# Design review: a nanobody against a Thermococcaceae endonuclease

The target is an endonuclease from the archaeal family Thermococcaceae, and the sequence used may represent just one of its domains. The site spans the C-terminal end of this chain and the neighbouring strands, where hydrophobic side chains lie among charged ones.

Target sequence: MKVKTLTRELVTLATDLGLEAVPEYRTGDGTRIDVAVLKDGEKLLAIELENSYKWIRQRIVYNIVKASRAGFPELWIVYPFQAPSLGWIEEYAEELDVSISILKPEELKRALACF

Starting nanobody, 126 residues: EVQLVESGGGLVQPGGSLRLSCAASGRNKPVFQMAWFRQAPGQEREFVAGINLVTGGILYADSVRGRFTNSRDNSKNTLYLQMNSLRAEDTAVYYCAARGRYPRGIRVGPEDYDYWGQGTLVTVSS

In silico complex, binder last:
Amino acid sequence: MKVKTLTRELVTLATDLGLEAVPEYRTGDGTRIDVAVLKDGEKLLAIELENSYKWIRQRIVYNIVKASRAGFPELWIVYPFQAPSLGWIEEYAEELDVSISILKPEELKRALACF
Amino acid sequence: EVQLVESGGGLVQPGGSLRLSCAASGRNKPVFQMAWFRQAPGQEREFVAGINLVTGGILYADSVRGRFTNSRDNSKNTLYLQMNSLRAEDTAVYYCAARGRYPRGIRVGPEDYDYWGQGTLVTVSS
Repeated sequence: MKVKTLTRELVTLATDLGLEAVPEYRTGDGTRIDVAVLKDGEKLLAIELENSYKWIRQRIVYNIVKASRAGFPELWIVYPFQAPSLGWIEEYAEELDVSISILKPEELKRALACF
Repeated sequence: EVQLVESGGGLVQPGGSLRLSCAASGRNKPVFQMAWFRQAPGQEREFVAGINLVTGGILYADSVRGRFTNSRDNSKNTLYLQMNSLRAEDTAVYYCAARGRYPRGIRVGPEDYDYWGQGTLVTVSS
């Protein structure tokens, strides 16, 4: 997955869709979201580009907490490998009011158009 | 919130055709799958046809395969169900449903859908 290329494509596509995409979005608690998507000042979607299979379940849990604390109701994990089983992690996301999806990089353009 | 409104139901003779529409609005959340379900009196909601809006994949229940066609407007706000060769057993209230969680295949269970319309009645009778 080419992170820089995909990030530029996300910004272009979001603009074409009437959305604002902000790469390396700084949260109020000092963390950073890979790409934040907003509309009219409303936080819609946090996107995390995960280019490694190592520790993926733990990184997903961290990303859920980060999205929740930053006020994003939707989290997409862009992940080029076989999606892991989430189990309790899905329940945890629901407890934190975060709707989570795991996407392959090639699905991202069509998925963003589903807003 | 996502709002779904079905239309196009009515009375039709056996062998006839109807086209149902589902308009989606009020979206600040993604919609990854849409599906048609139907419910006859005294029965549970039954999967009819579904579409994955990301991949374009389509799935039909065996009972309607070859007779019903799912499609969508390129504007992406409306899902259609073209129903041909209608039979008495197709009589039901038809519901549009949408799923906002990214798919692990097209889901056929009503419990996997997050948003529902209020339904449109289709009656197939002589």

Numbering runs sequentially along each chain and follows no antibody scheme. Every structure and outcome here is computed, and none comes from a measurement.

On the target, the strands contribute L44, E74, W76, S101, I102 and L103. A helix supplies E107, R110, A111 and C114, while K104 and the terminal F115 lie in loops. The starting nanobody reaches this surface through CDR1 (R27, N28, P30, V31 and F32), CDR2 (L53 and V54) and CDR3 (Y102). Each design is built on the incumbent, the best design so far, and compared with it. The starting nanobody is the first incumbent.

## 1. F32M

F32M ranks far worse. In the incumbent, this CDR1 phenylalanine rests against target W76, A111 and C114, whereas the variant cannot be placed on the target with confidence. Methionine is also hydrophobic, but it is flexible and has no flat ring. The patch therefore seems to need a particular shape as well as a nonpolar side chain.

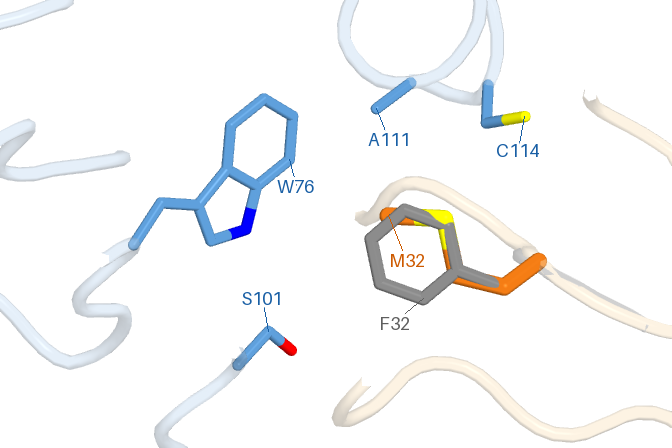
F32M laid onto the incumbent's pose near target W76, A111 and C114, with the old side chain gray, the new one orange and target residues blue. In every panel, a dashed line is a polar contact in that particular model; some don't hold up in repeat predictions, and the text doesn't count them.

## 2. R27N

R27N is predicted to be strongly deleterious. The CDR1 arginine hydrogen-bonds to the backbone of target C114, and with asparagine there is no reliable model of the complex. Asparagine can donate hydrogen bonds too, but it is much shorter and uncharged. It may simply fail to reach the end of the target chain.

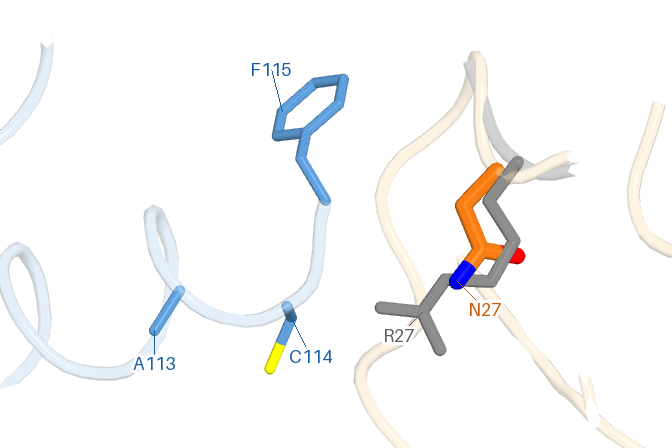
R27N laid onto the incumbent's pose near target A113, C114 and F115.

## 3. V54Y+G100D+Y102H

V54Y+G100D+Y102H is expected to hurt badly, and the binding mode becomes uncertain. In the incumbent, CDR2 V54 sits against target E107 and A111, while CDR3 G100 only grazes target E74 and S101. Binder Y102 lies against target L103 and E107 and hydrogen-bonds to E107, with its backbone bonded to target S101.

Tyrosine could crowd position 54, aspartate could repel target E74, and histidine offers a smaller ring at 102. Any of these might account for the result.

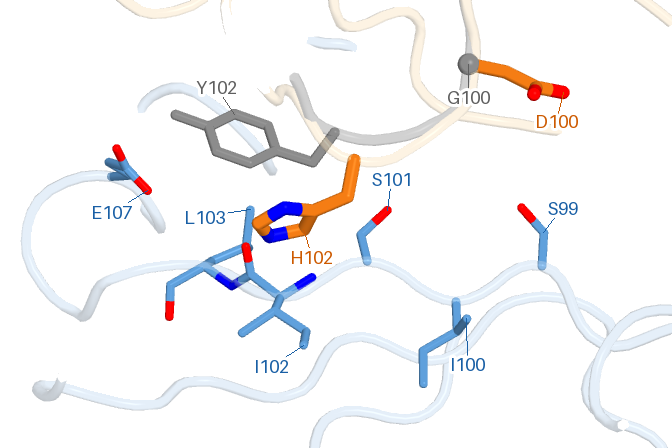
Y102H and G100D laid onto the incumbent's pose near target S101, L103 and E107.

## 4. N28F+V54Q+Y102R

N28F+V54Q+Y102R ranks far below the incumbent and yields no trustworthy placement. CDR1 N28 originally hydrogen-bonds to target E42 and touches L44, and phenylalanine cannot make that side-chain bond. Glutamine puts a longer, polar group into the contact V54 makes with target A111. Arginine at 102 could in principle pair with target E107, but it gives up the ring that covers target L103. The three effects cannot be separated.

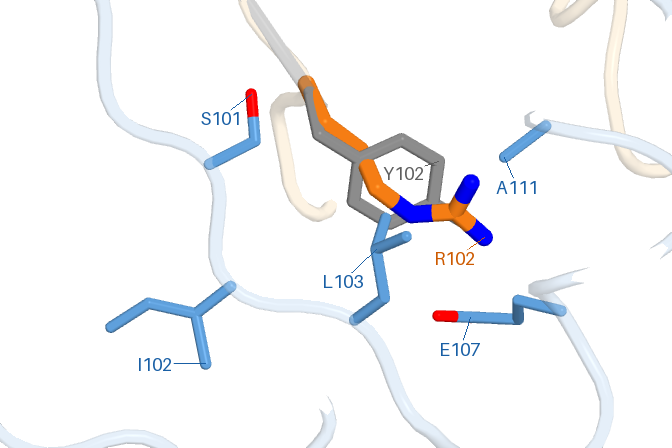
Y102R laid onto the incumbent's pose near target L103, E107 and A111.

## 5. N28R+P30L+R104Q

N28R+P30L+R104Q is predicted to impair binding severely. Binder P30 normally nestles against target E74, W76 and F115, and its ring also restrains the CDR1 backbone. Leucine keeps the hydrophobicity but releases that restraint. The other edits replace N28, the partner of target E42, and CDR3 R104, which only brushes target E90. Losing the proline is a plausible cause, although the model is too uncertain to show what happens.

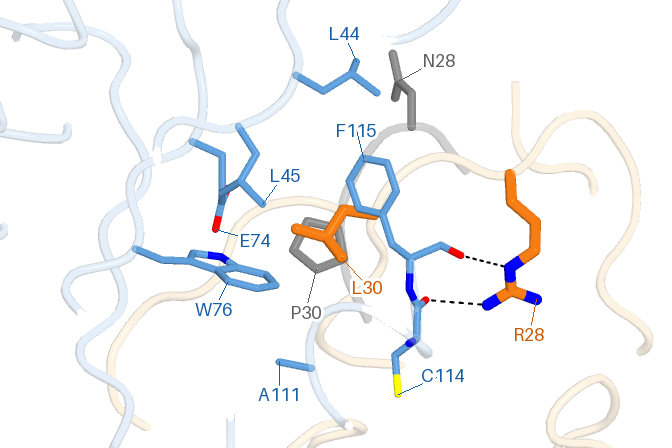
P30L and N28R near target L44, E74, W76 and F115.

## 6. M34E

M34E ranks much worse, leaving the nanobody without a well-defined position on the target. M34, at the end of CDR1, makes no consistent target contact, so the contacts do not explain the result. This position usually faces inward in nanobodies, and any effect is probably indirect.

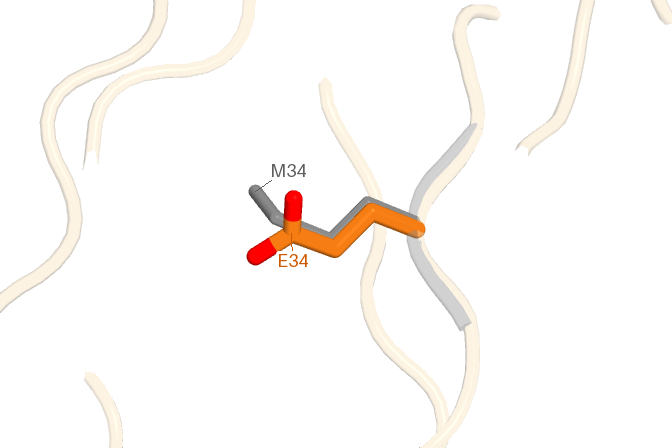
M34E laid onto the incumbent's pose, with no target residue close enough to draw.

## 7. Y102L

Y102L is expected to hurt substantially. Here the CDR3 tyrosine changes alone, and that is enough to make the predicted complex unreliable. Leucine could still offer a nonpolar surface to target L103, but it has neither an aromatic face nor a hydroxyl for target E107. Tyrosine probably suits this spot because it serves both neighbours at once.

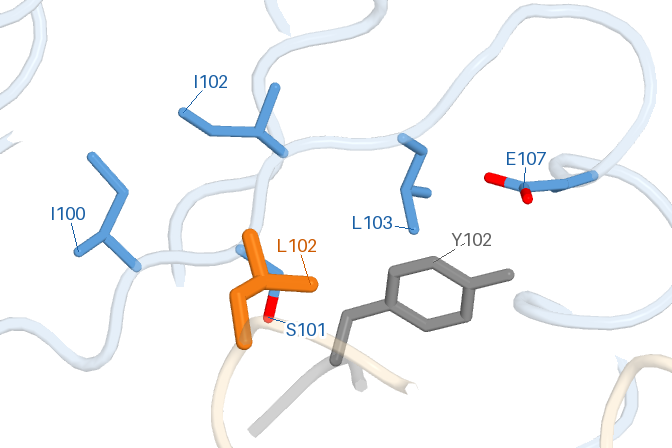
Y102L laid onto the incumbent's pose near target S101, L103 and E107.

## 8. F32Y+V54A+R101S

F32Y+V54A+R101S is predicted to be highly deleterious, and no dependable binding mode emerges. Tyrosine keeps the ring at 32 but adds a hydroxyl near the largely nonpolar patch of target W76, A111 and C114. Alanine shrinks the side chain that meets target E107 and A111. CDR3 R101 has only marginal contact with target S99 and S101. Poorer packing at 32 or 54 is a reasonable guess, though neither edit is isolated.

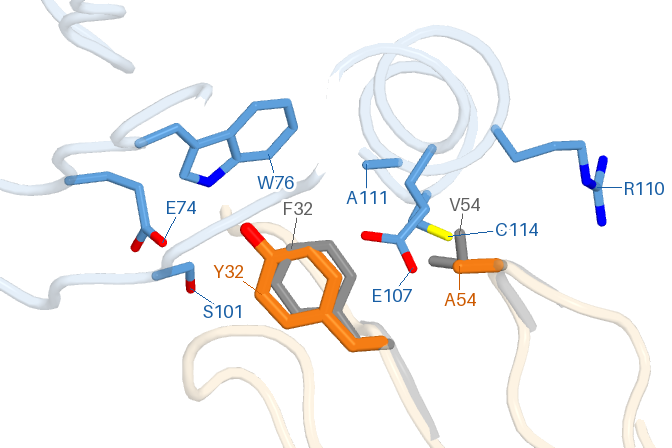
F32Y and V54A laid onto the incumbent's pose near target W76, E107, A111 and C114.

## 9. F32P+Y102H+R104H

F32P+Y102H+R104H ranks far worse, with the complex left unresolved. Proline removes the aromatic contact with target W76 and constrains the CDR1 backbone. Histidine at 102 is shorter than the tyrosine that bonds to target E107, and R104H alters a residue with only a faint contact to target E90. The result agrees with designs 1 and 7, where replacing either aromatic residue alone is costly.

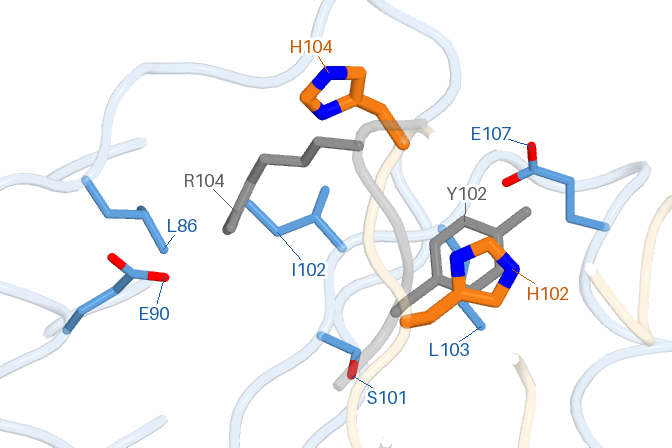
Y102H and R104H laid onto the incumbent's pose near target E90, L103 and E107.

## 10. R27L+P30R+F32I

R27L+P30R+F32I is predicted to impair binding greatly. All three edits fall on CDR1 contacts, and the variant has no credible placement. A leucine side chain cannot hydrogen-bond to target C114, arginine brings length and charge where proline meets target W76 and F115, and isoleucine lacks the ring of F32. Their separate costs are unknown. The starting nanobody remains the incumbent.

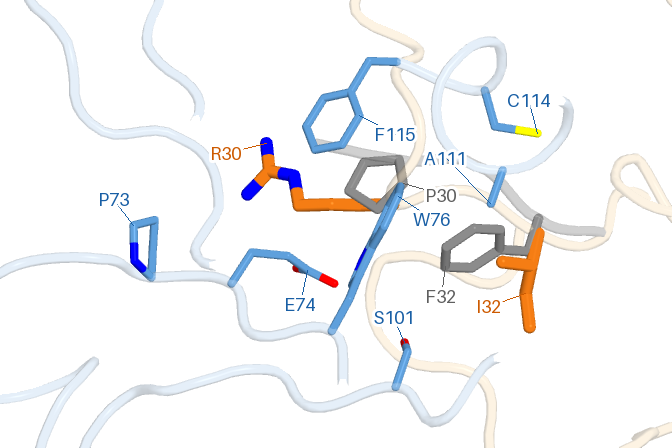
P30R and F32I laid onto the incumbent's pose near target E74, W76, C114 and F115.

## 11. N28G+M34E+L53Y

N28G+M34E+L53Y ranks better and becomes the incumbent, with all three edits carried forward. G28 gives up the hydrogen bond to target E42 and only skims L44 and F115. In CDR2, the backbone bond from L53 to target R110 gives way to light contact between Y53 and target R110 and C114. E34, like the methionine before it, stays off the interface.

The apparent gains lie elsewhere. Binder R104 forms a salt bridge with target E107, and framework R72 no longer sits close to the like-charged target R110. Better charge pairing may explain the improvement, but no single edit can be credited. M34E is strongly deleterious alone in design 6, so its effect evidently depends on the surrounding sequence.

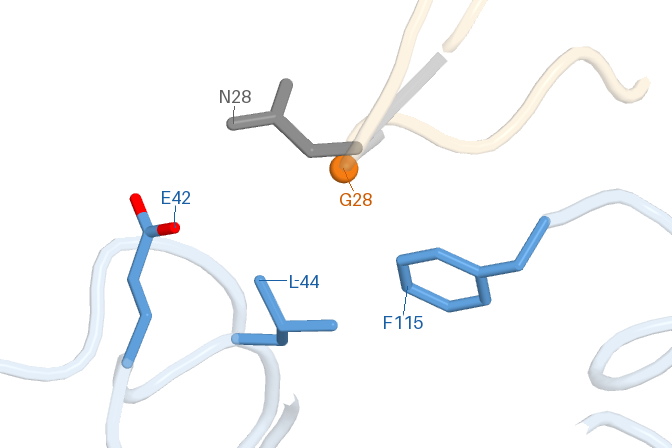
N28G near target E42, L44 and F115.

## 12. V31I+P103S+G109D

V31I+P103S+G109D is predicted to improve binding greatly, and all three edits pass into the new incumbent. I31 keeps the backbone-to-backbone hydrogen bond that V31 makes with target C114. Binder positions 103 and 109, both in CDR3, have no persistent target contact before or after.

Binder R27 regains its hydrogen bond to the backbone of target C114, a contact also seen in the starting design. The edits may settle the loops into a more suitable shape, but the contacts explain little of so large a gain.

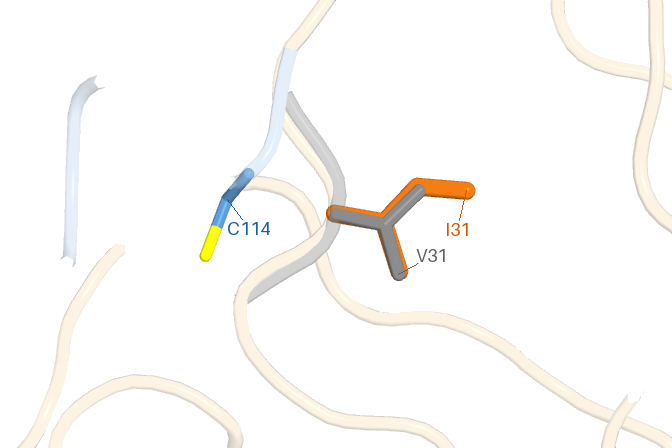
V31I beside target C114.

## 13. G28V

G28V ranks worse and is not kept. Valine makes the same glancing contacts with target L44 and F115 as glycine, so its extra bulk adds no real packing. Meanwhile binder R27 loses a hydrogen bond that the incumbent makes to the backbone of target F115. A branched residue may restrict the CDR1 turn and draw the neighbouring arginine out of position.

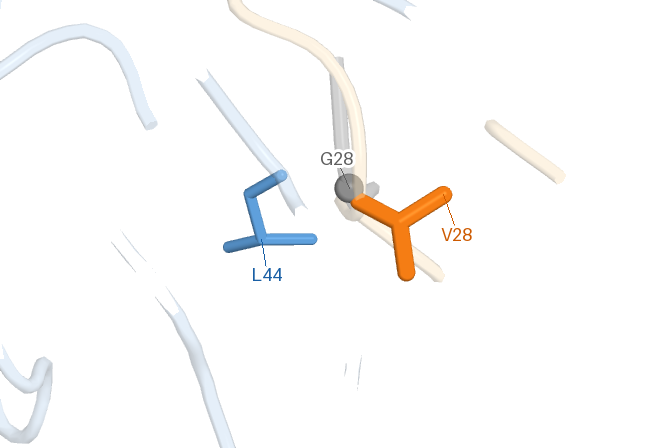
G28V beside target L44.

## 14. R107S

R107S is predicted to be neutral, and the incumbent stands. Neither arginine nor serine at this CDR3 position engages the target consistently. Removing a long, charged side chain with so little effect suggests that it contributes little to the modelled interface.

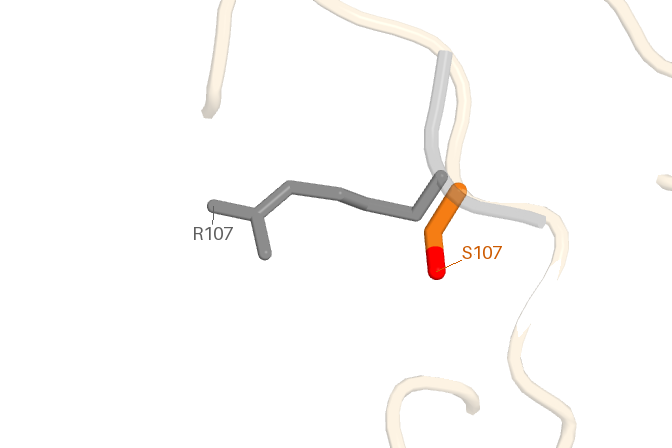
Binder edit R107S, with no target residue close enough to draw.

## 15. K29E+P30R+R101H

K29E+P30R+R101H is expected to hurt severely, and confidence in the placement is lost. In the incumbent, binder P30 fits against target E74, C114 and F115. CDR1 K29 touches target C114 and F115 only lightly, as binder R101 does target S99 and S101.

As in designs 5 and 10, a large drop accompanies replacement of the proline, though always alongside other edits. The charge reversal at 29, close to the target's C-terminus, could also contribute.

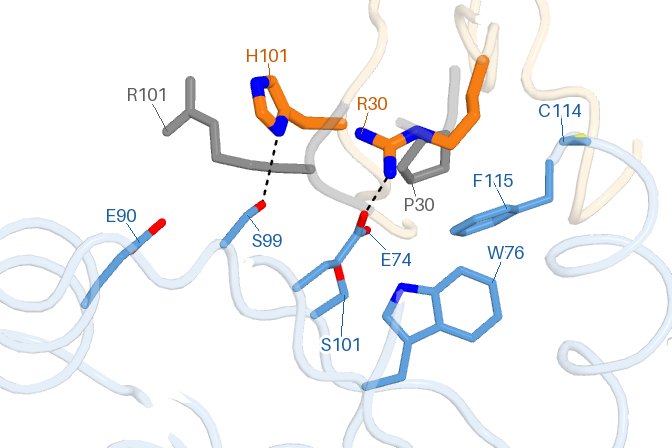
P30R and R101H near target E74, S101, C114 and F115.

## 16. G100T

G100T is predicted to be beneficial and joins the incumbent. Binder G100 has slight contact with target E74 and S99, while threonine has no lasting contact at all, so the contacts do not account for the gain. One possibility is that threonine limits the flexibility of CDR3 and helps present the nearby Y102.

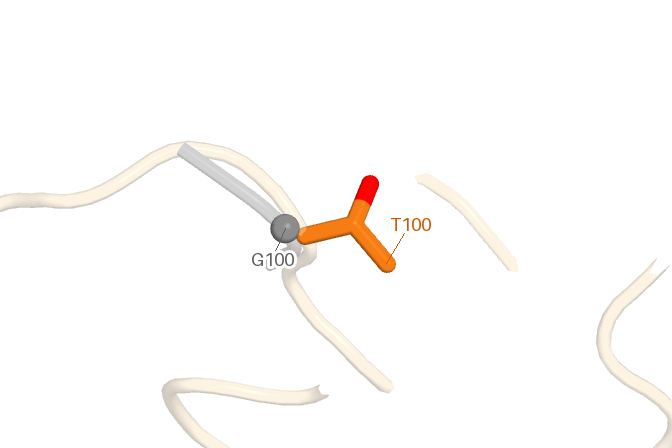
G100T, with no target residue close enough to draw.

## 17. Y102S

Y102S ranks far worse. The tyrosine's packing against target L103 and E107 disappears, along with its hydrogen bond to E107, and the nanobody shifts. Serine instead hydrogen-bonds to target E74 and S101, and its backbone also bonds to E74.

The shift extends to CDR1. Binder F32 gains contact with target E74, but P30 loses E74 and W76, and R27 loses its bond to the target F115 backbone. The new polar contacts evidently do not compensate. Together with design 7, this suggests that the tyrosine helps position the whole nanobody.

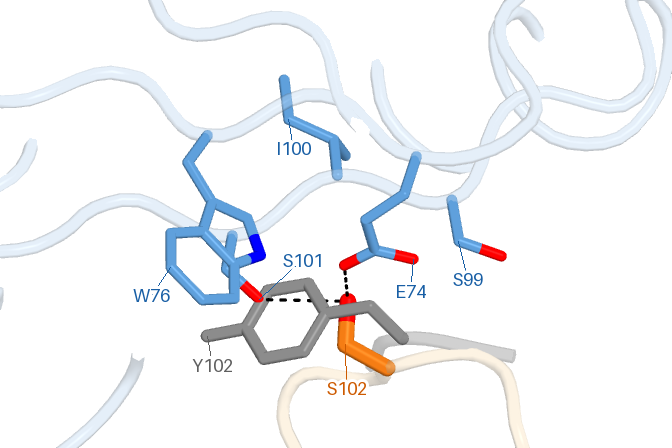
Y102S near target E74, W76 and S101, with the old binder laid onto the new pose.

## 18. K29R+F32R+Y53I

K29R+F32R+Y53I is predicted to be strongly deleterious, with no convincing model of the complex. K29R preserves the charge at a peripheral contact. Y53I introduces branching at a residue whose backbone, in the incumbent, bonds to target R110. F32R puts a charged group against target W76, A111 and C114. It is the likeliest cause given design 1, although it is not tested alone.

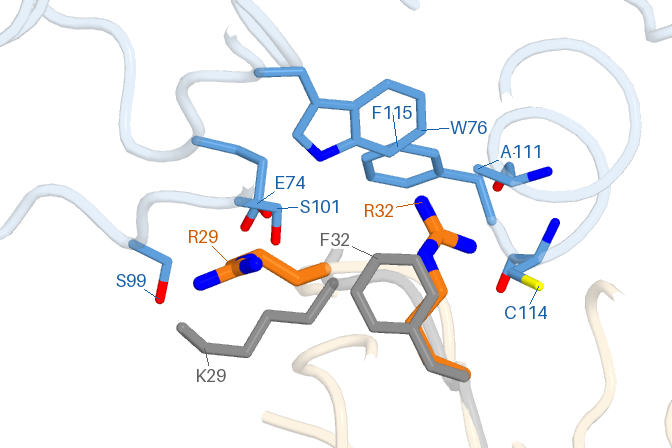
F32R and K29R laid onto the incumbent's pose near target W76, A111, C114 and F115.

## Overall best design

Design 16 is the best overall. It carries N28G+V31I+M34E+L53Y+G100T+P103S+G109D, ranks far better than the start and has a confidently predicted interface.

Final sequence: EVQLVESGGGLVQPGGSLRLSCAASGRGKPIFQEAWFRQAPGQEREFVAGINYVTGGILYADSVRGRFTNSRDNSKNTLYLQMNSLRAEDTAVYYCAARTRYSRGIRVDPEDYDYWGQGTLVTVSS

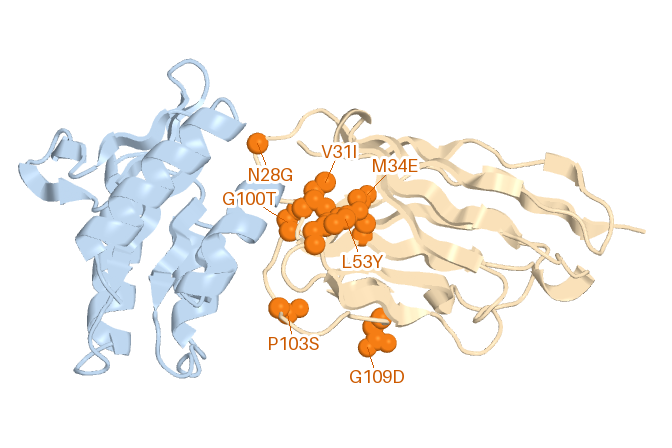
The whole final complex, with the target pale blue, the binder pale orange and side chains that differ from the start as orange spheres.

## What this target wants from a binder

The predictions favor two aromatic anchors on the binder: phenylalanine at 32 against target W76, A111 and C114, and tyrosine at 102 against target L103 and E107, with a hydrogen bond to E107. They also favor arginine at 27, long enough to bond to the backbone of target C114 and F115. Single edits support all three choices.

The evidence for the surrounding positions comes from combined edits. Binder P30 provides compact packing against target E74, W76, C114 and F115, and the I31 backbone bonds to C114. In CDR2, the small hydrophobic V54 meets target E107 and A111, while the backbones of Y53 and V54 bond to target R110. Binder R104 supplies a positive charge for target E107.

At the margins, the predictions prefer glycine to valine at binder position 28 and threonine to glycine at 100, and they tolerate serine at 107. They argue against shortening R27, replacing either aromatic anchor even with another hydrophobic residue, or introducing M34E alone into the starting sequence. Replacing P30 or V54 also looks risky. Every predicted improvement keeps the main contact side chains and changes the loop residues around them.